Minibinder design against a Dokdonia CarboxypepD_reg-like domain-containing protein

Target sequence, possibly one domain of the protein: MSYGQIEIRGKVISEYTKEPIWTGYEIKPNIEKHPISYSSEDGSYLIEYLEPNKEYEIILLVYGYEKPLKYIVKTNNGITYKDFLIEPNCNWKTKAQNDWDTSKAQFLLFGSIAPIMNTKADDSFEKKYGIEYFDFGCQPPTFECIIMYNEKIAELMDEKYGKTWRDKARKDIIGL

Starting binder: MSEIFKKSLDKAYFIYDLFKEKGYEGLVNMMLNKDHKAQIDFKENTVKLIDAKTKEVLEEAKLPEQ

Folding the sequences together gives this model.
Amino acid sequence: MSYGQIEIRGKVISEYTKEPIWTGYEIKPNIEKHPISYSSEDGSYLIEYLEPNKEYEIILLVYGYEKPLKYIVKTNNGITYKDFLIEPNCNWKTKAQNDWDTSKAQFLLFGSIAPIMNTKADDSFEKKYGIEYFDFGCQPPTFECIIMYNEKIAELMDEKYGKTWRDKARKDIIGL
Amino acid sequence: MSEIFKKSLDKAYFIYDLFKEKGYEGLVNMMLNKDHKAQIDFKENTVKLIDAKTKEVLEEAKLPEQ
């Protein structure tokens, strides 16, 4: 009697955005056949060469999380399918509301290498609406947190000003 | 160099910088799609494109030393 290769497969997906998360993963017990791996852009991951009917600890190295996320998965006699829905590690809707209430609201940006500089139109937007564009540079927090913040500020802007402000805003606000 | 490998090098550079700073000297795999994966070797400073089914090395590049 012969069983096929024992594997774990699945996707890593943000519970908040419903989009795939590109993340590193490991498995314990850790052996030479299981180096640290990164998922594909569609969130797919694969762990091969496992034992059947055994509990393993899968460790996700999600960017922006202070600690790795750990999950117990038990293999079957073939391919075990397990998706991970990753909850946000933050509550930046509350942070956004507090900033709005204290006239410190921002729209969050991420410029990869070069800092994002305001144009004259950007300066006028900030002055008119009391919003500051903020660029995290090369060390941003988790994208889910940024999206939560910007969506909440956009909701508050819509409530106060209607939707016409959107035509004048930068096009690179994360999540919008 | 194939387009899949070119695109994987950008991600490999990001992972390389992230792990090299921490002194990592092992292997890191990257699942690219169902047909391809890449492997970063931090001792050899190489990235290899690997056929996921046959396990053959299809392309290889040297990472810049830093």

All structures and outcomes below were predicted by computation, and none was verified by measurement.

The first design changed Ile15 to Ala in the binder's first helix, where isoleucine rested against target Trp22 and Tyr38. The predicted binding outlook was strongly negative. No reliable pose emerged, probably because alanine was too small to fill the space between those rings.

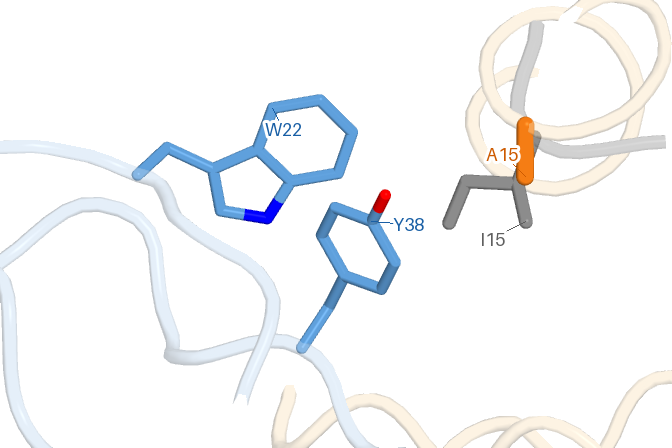
Ile15 to Ala, overlaid on the earlier pose near target Trp22 and Tyr38, with the old side chain gray, the new one orange and target residues blue. Throughout, dashed lines are the polar contacts of just the one model drawn; the text goes by what most predictions agree on, which may be fewer bonds.

Lys11 to Trp replaced a helix residue that lay against target Trp22 and formed a salt bridge with target Glu41. In our computational screen, it was predicted to weaken binding greatly. The binder had no dependable placement, plausibly because a bulky neutral ring could not replace the charge pair.

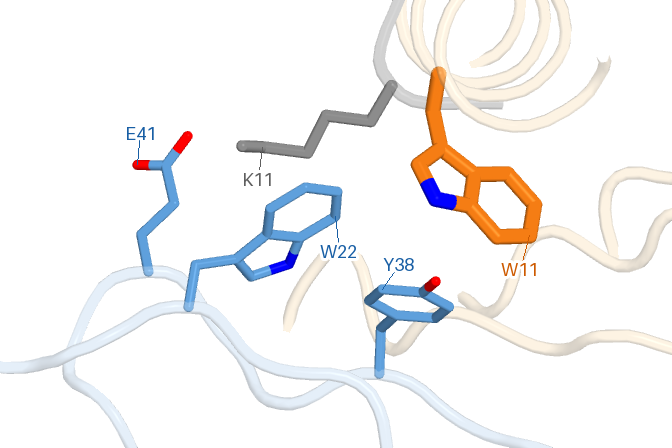
Lys11 to Trp, with target Trp22, Tyr38 and Glu41.

Phe19 to Leu altered a helix position that contacted target Ile36 and Tyr38. It made predicted binding weaker. Leucine only grazed Ile36, suggesting that it fitted this surface less well than a flat ring.

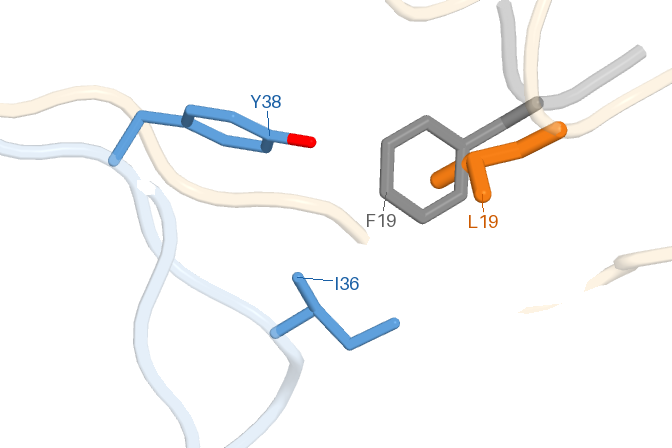
Phe19 to Leu, with target Ile36 and Tyr38.

Phe19 to His changed the same ring beside target Ile36 and Tyr38. This variant was expected to bind more strongly and became the incumbent, the best design so far. Histidine hydrogen-bonded to Tyr38, so the gain likely came from keeping a ring while adding a polar partner for the tyrosine.

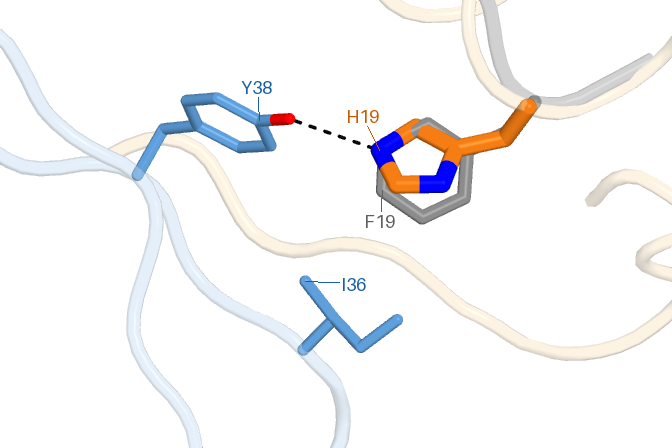
Phe19 to His, with target Ile36 and Tyr38.

Next came Val28 to Ile in the binder's first strand, where valine sat against target Ile36 and Tyr38. Predicted affinity was about the same, and valine stayed. Isoleucine touched the same residues, its extra carbon apparently adding little.

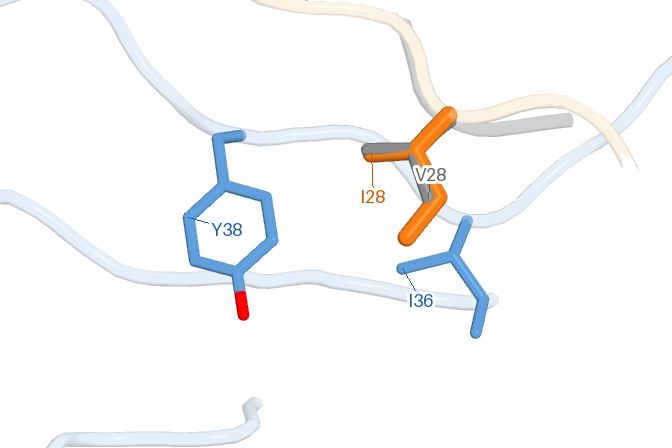
Val28 to Ile, with target Ile36 and Tyr38.

Leu18 to Val, His19 to Thr and Asn29 to Tyr came together. Leu18 had brushed target Tyr38, His19 had hydrogen-bonded to it, and Asn29 had contacted target Ser37 and made backbone hydrogen bonds with target Ile36 and Tyr38. The computed outlook was much poorer, with no trustworthy pose. Losing the histidine bond or crowding the paired backbones could have been responsible, but the changes were not separated.

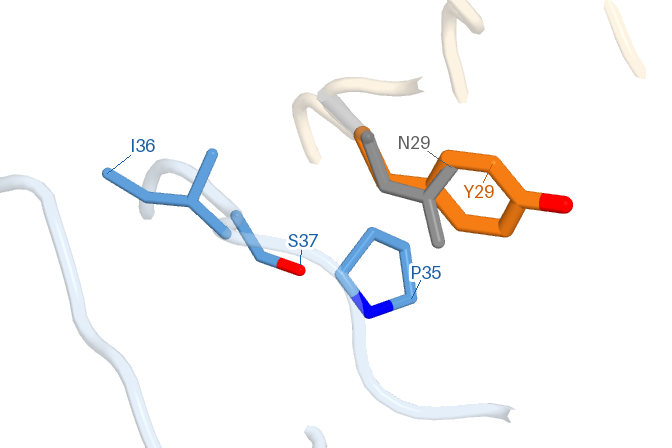
Asn29 to Tyr, with target Pro35, Ile36 and Ser37.

Leu27 to Lys changed a first-strand residue lying against target Pro35. Our screen predicted stronger binding, and it became the incumbent. Lysine kept that contact. Elsewhere, binder Met31 gained packing on target Ser40, the backbone of binder Ala52 bonded to target Arg9, and binder Lys55 paired with target Glu7, while some contacts faded, including binder Lys11 with target Trp22. The benefit may have come from this resettling, since the local contact did not explain it.

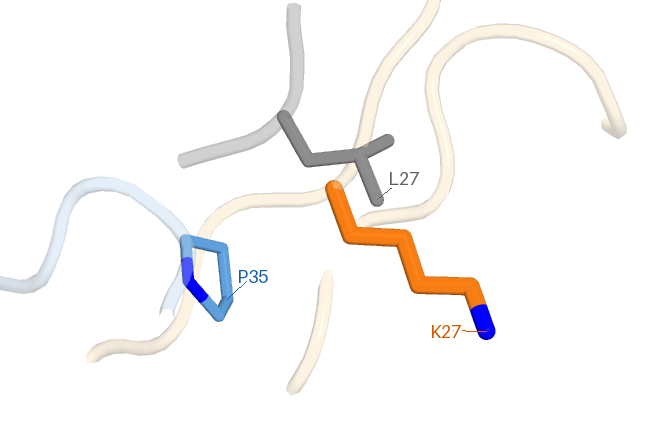
Leu27 to Lys, with target Pro35.

Met31 to Tyr altered a first-strand residue that made a backbone hydrogen bond to target Tyr38 and nestled against target Ser39, Ser40, Ser44, Tyr45 and Leu46. The change made modelled binding weaker. Tyrosine retained backbone pairing and the Leu46 contact, but left Ser44 and Tyr45 for target Tyr25 and Ser37. The site seemed a poor fit for a large ring.

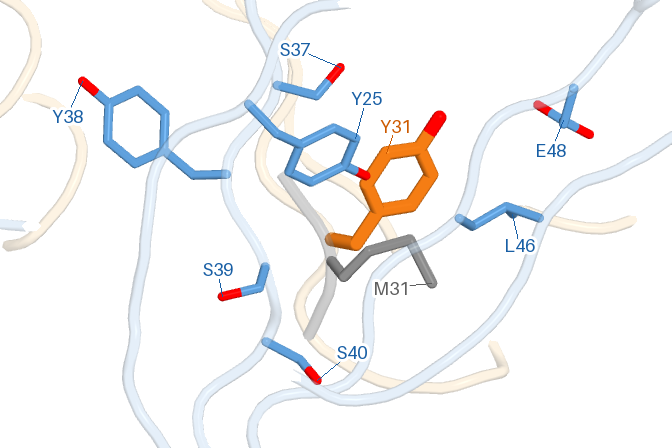
Met31 to Tyr, with target Tyr25, Ser37 to Ser40, Leu46 and Glu48.

Met30 to Leu changed the neighboring residue, which only skimmed target Tyr38. The variant was expected to bind on par with the incumbent and was not kept. Leucine's contacts with target Trp22, Tyr38 and Ser39 were all faint, presumably too faint to matter.

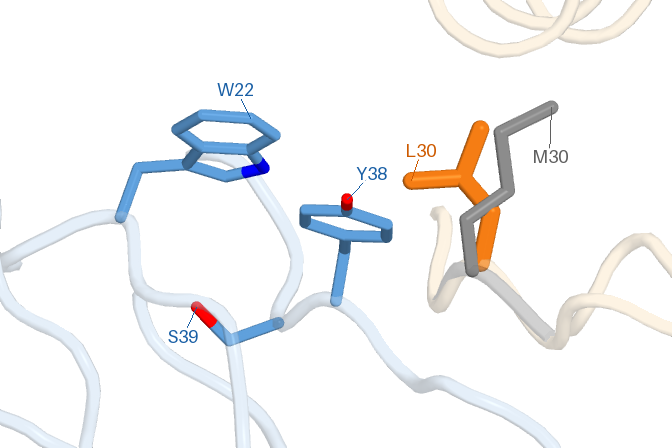
Met30 to Leu, with target Trp22, Tyr38 and Ser39.

Lys11 to Arg, Lys27 to Ala and Ala52 to Asp were combined. The old residues had, respectively, paired with target Glu41, rested on target Pro35 and bonded through the backbone to target Arg9. Predicted affinity worsened sharply. Arg11 kept the salt bridge and touched target Trp22, but Ala27 hardly reached the target and Asp52 had no lasting contact. The latter changes looked the likelier culprits, perhaps partly through repulsion between Asp52 and target Glu48.

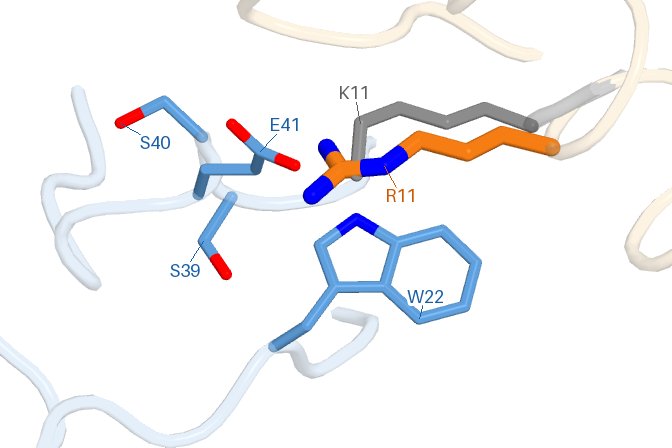
Lys11 to Arg, with the old binder overlaid on the new pose near target Trp22, Ser39, Ser40 and Glu41.

Phe14 to Trp enlarged a helix residue that leaned on target Trp22. The predicted outlook was roughly neutral, and phenylalanine stayed. Tryptophan made the same contact, suggesting that either ring sufficed.

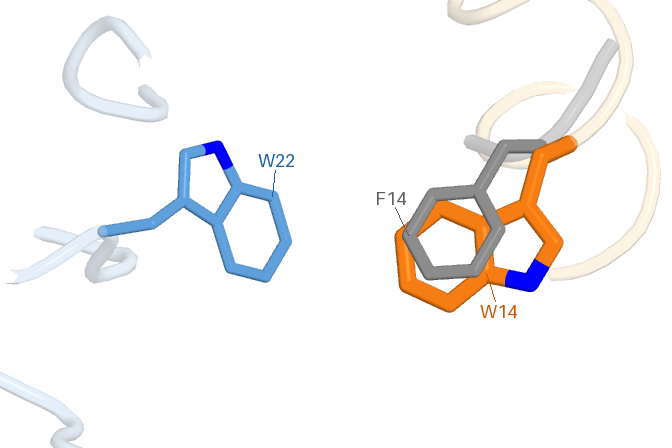
Phe14 to Trp, with target Trp22.

Lys7 to Tyr changed a helix residue with no persistent target contact. It was predicted in our screen to weaken binding severely. No convincing pose was found, and the contacts did not explain why.

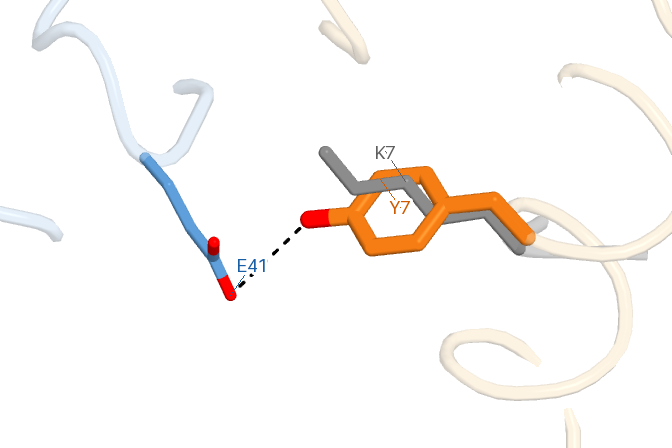
Lys7 to Tyr, with target Glu41.

Lys37 to Pro, in the binder's second strand, replaced a residue salt-bridged to target Glu48. It made computed binding far weaker. Proline had no stable target contact, and the binder's links to target Arg9 and Glu7 also disappeared. Lacking a backbone NH, proline may have distorted the sheet, which could have mattered more than the lost charge.

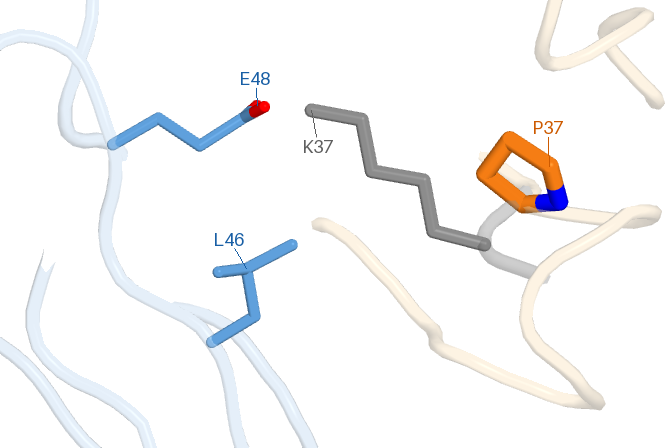
Lys37 to Pro, with target Leu46 and Glu48.

Ile15 to Thr, Val28 to Pro and Leu32 to Phe were made together. Ile15 had contacted target Trp22 and Tyr38, Val28 had contacted Tyr38, and Leu32 had grazed target Ser40. The variant was expected to bind far more weakly than the incumbent, and no credible pose formed. A smaller polar residue between the target's rings and a proline in the pairing strand were both plausible causes.

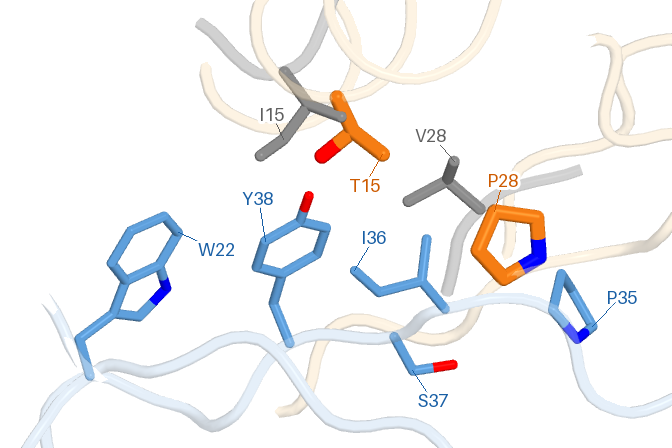
Val28 to Pro and Ile15 to Thr, with target Trp22 and Pro35 to Tyr38.

Another design combined Leu18 to Phe, Leu32 to Phe and Ala52 to Leu. Leu18 had rested on target Tyr38, Leu32 had brushed target Ser40, and the Ala52 backbone had bonded to target Arg9. Modelled affinity fell steeply. Phe18 and Phe32 made only glancing contacts, while Leu52 traded the Arg9 bond for packing on target Leu46. The rings may have fitted poorly, though no change was isolated.

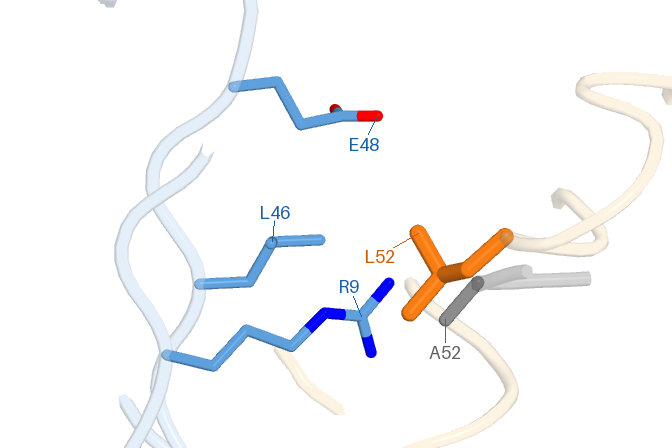
Ala52 to Leu, with target Arg9, Leu46 and Glu48.

Met31 to Phe returned to the residue nestled against target Ser39, Ser40 and Ser44 to Leu46. The predicted outlook was negative. Phenylalanine preserved backbone pairing and the contacts with Ser44 to Leu46, but lost those with the Ser39 and Ser40 side of the site, apart from a backbone bond to Ser40. The binder's links to target Arg9 and Glu7 vanished too. As with tyrosine, a rigid ring probably shifted the fit.

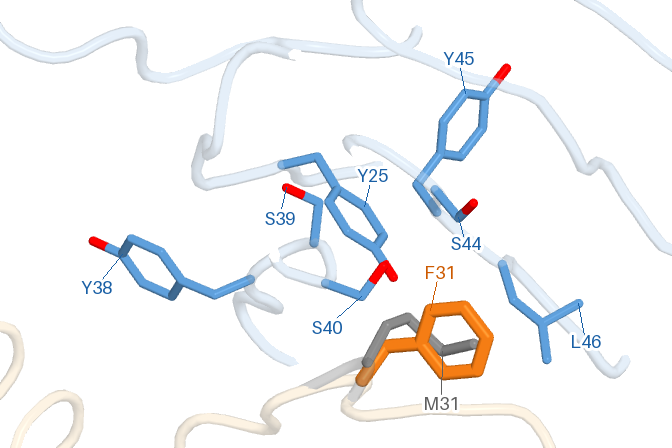
Met31 to Phe, with target Tyr25, Tyr38 to Ser40 and Ser44 to Leu46.

Met31 to Leu, Lys37 to Gln and Ala52 to Ile came as a set. Met31 had occupied that same site, Lys37 had paired with target Glu48, and the Ala52 backbone had bonded to target Arg9. Our screen predicted stronger binding, and this became the incumbent. Leu31 made backbone hydrogen bonds to target Tyr38 and Ser40 and fitted against Ser40 and Ser44 to Leu46. Ile52 also packed on Leu46, while Gln37 scarcely touched Glu48. Better nonpolar coverage of Leu46 may have outweighed the lost polar contacts, but no single change could be credited.

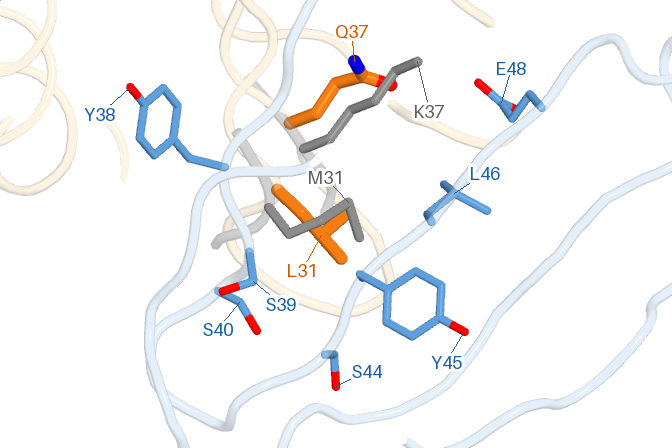
Met31 to Leu and Lys37 to Gln, with target Tyr38 to Ser40, Ser44 to Leu46 and Glu48.

Phe14 to Ile, Ile15 to Met and His19 to Met altered the helix together. Phe14 had touched target Trp22, Ile15 had touched Trp22 and target Tyr38, and His19 had contacted target Ile36 and hydrogen-bonded to Tyr38. The combination made predicted binding much weaker. Ile14 lost steady contact, Met15 kept only Tyr38, and Met19 merely grazed it. Releasing Trp22 and losing the hydrogen bond probably both contributed.

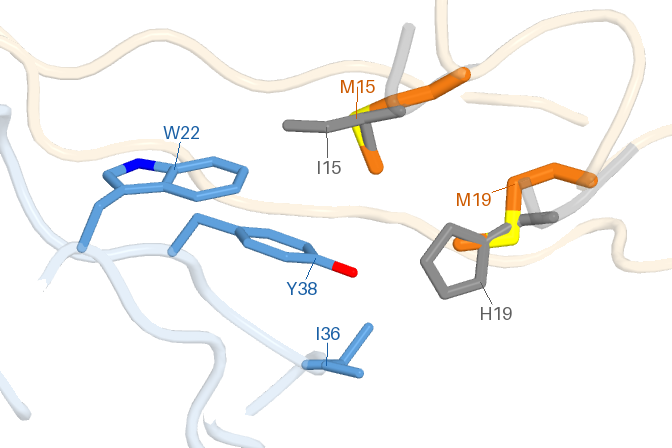
Ile15 to Met and His19 to Met, with target Trp22, Ile36 and Tyr38.

The best design carried Phe19 to His, Leu27 to Lys, Met31 to Leu, Lys37 to Gln and Ala52 to Ile. It had a confidently modelled interface and was predicted to bind far better than the start.

Final binder: MSEIFKKSLDKAYFIYDLHKEKGYEGKVNMLLNKDHQAQIDFKENTVKLIDIKTKEVLEEAKLPEQ

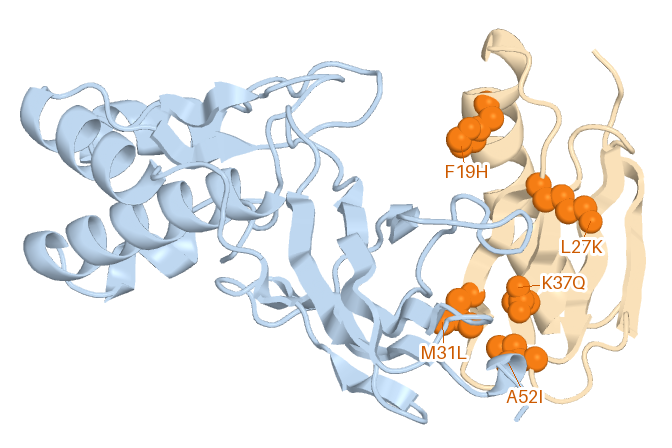
The final complex, with the target pale blue, the binder pale orange and side chains differing from the start as orange spheres.

Overall, the predictions favored a binder strand whose positions 29 and 31 paired through the backbone with target Ile36, Tyr38 and Ser40. Around target Trp22, Ile36 and Tyr38, they favored an aromatic residue at binder position 14, isoleucine at 15, hydrogen-bonding histidine at 19, and valine or isoleucine at 28. Target Leu46 appeared to suit aliphatic side chains at binder positions 31 and 52, and binder Lys11 and Lys55 supplied positive partners for target Glu41 and Glu48. Lysine was preferred to leucine at binder position 27, although its Pro35 contact did not persist. The predictions argued against shrinking binder Ile15, putting leucine at 19, placing large rings at 7, 11 or 31, and introducing proline into the strands.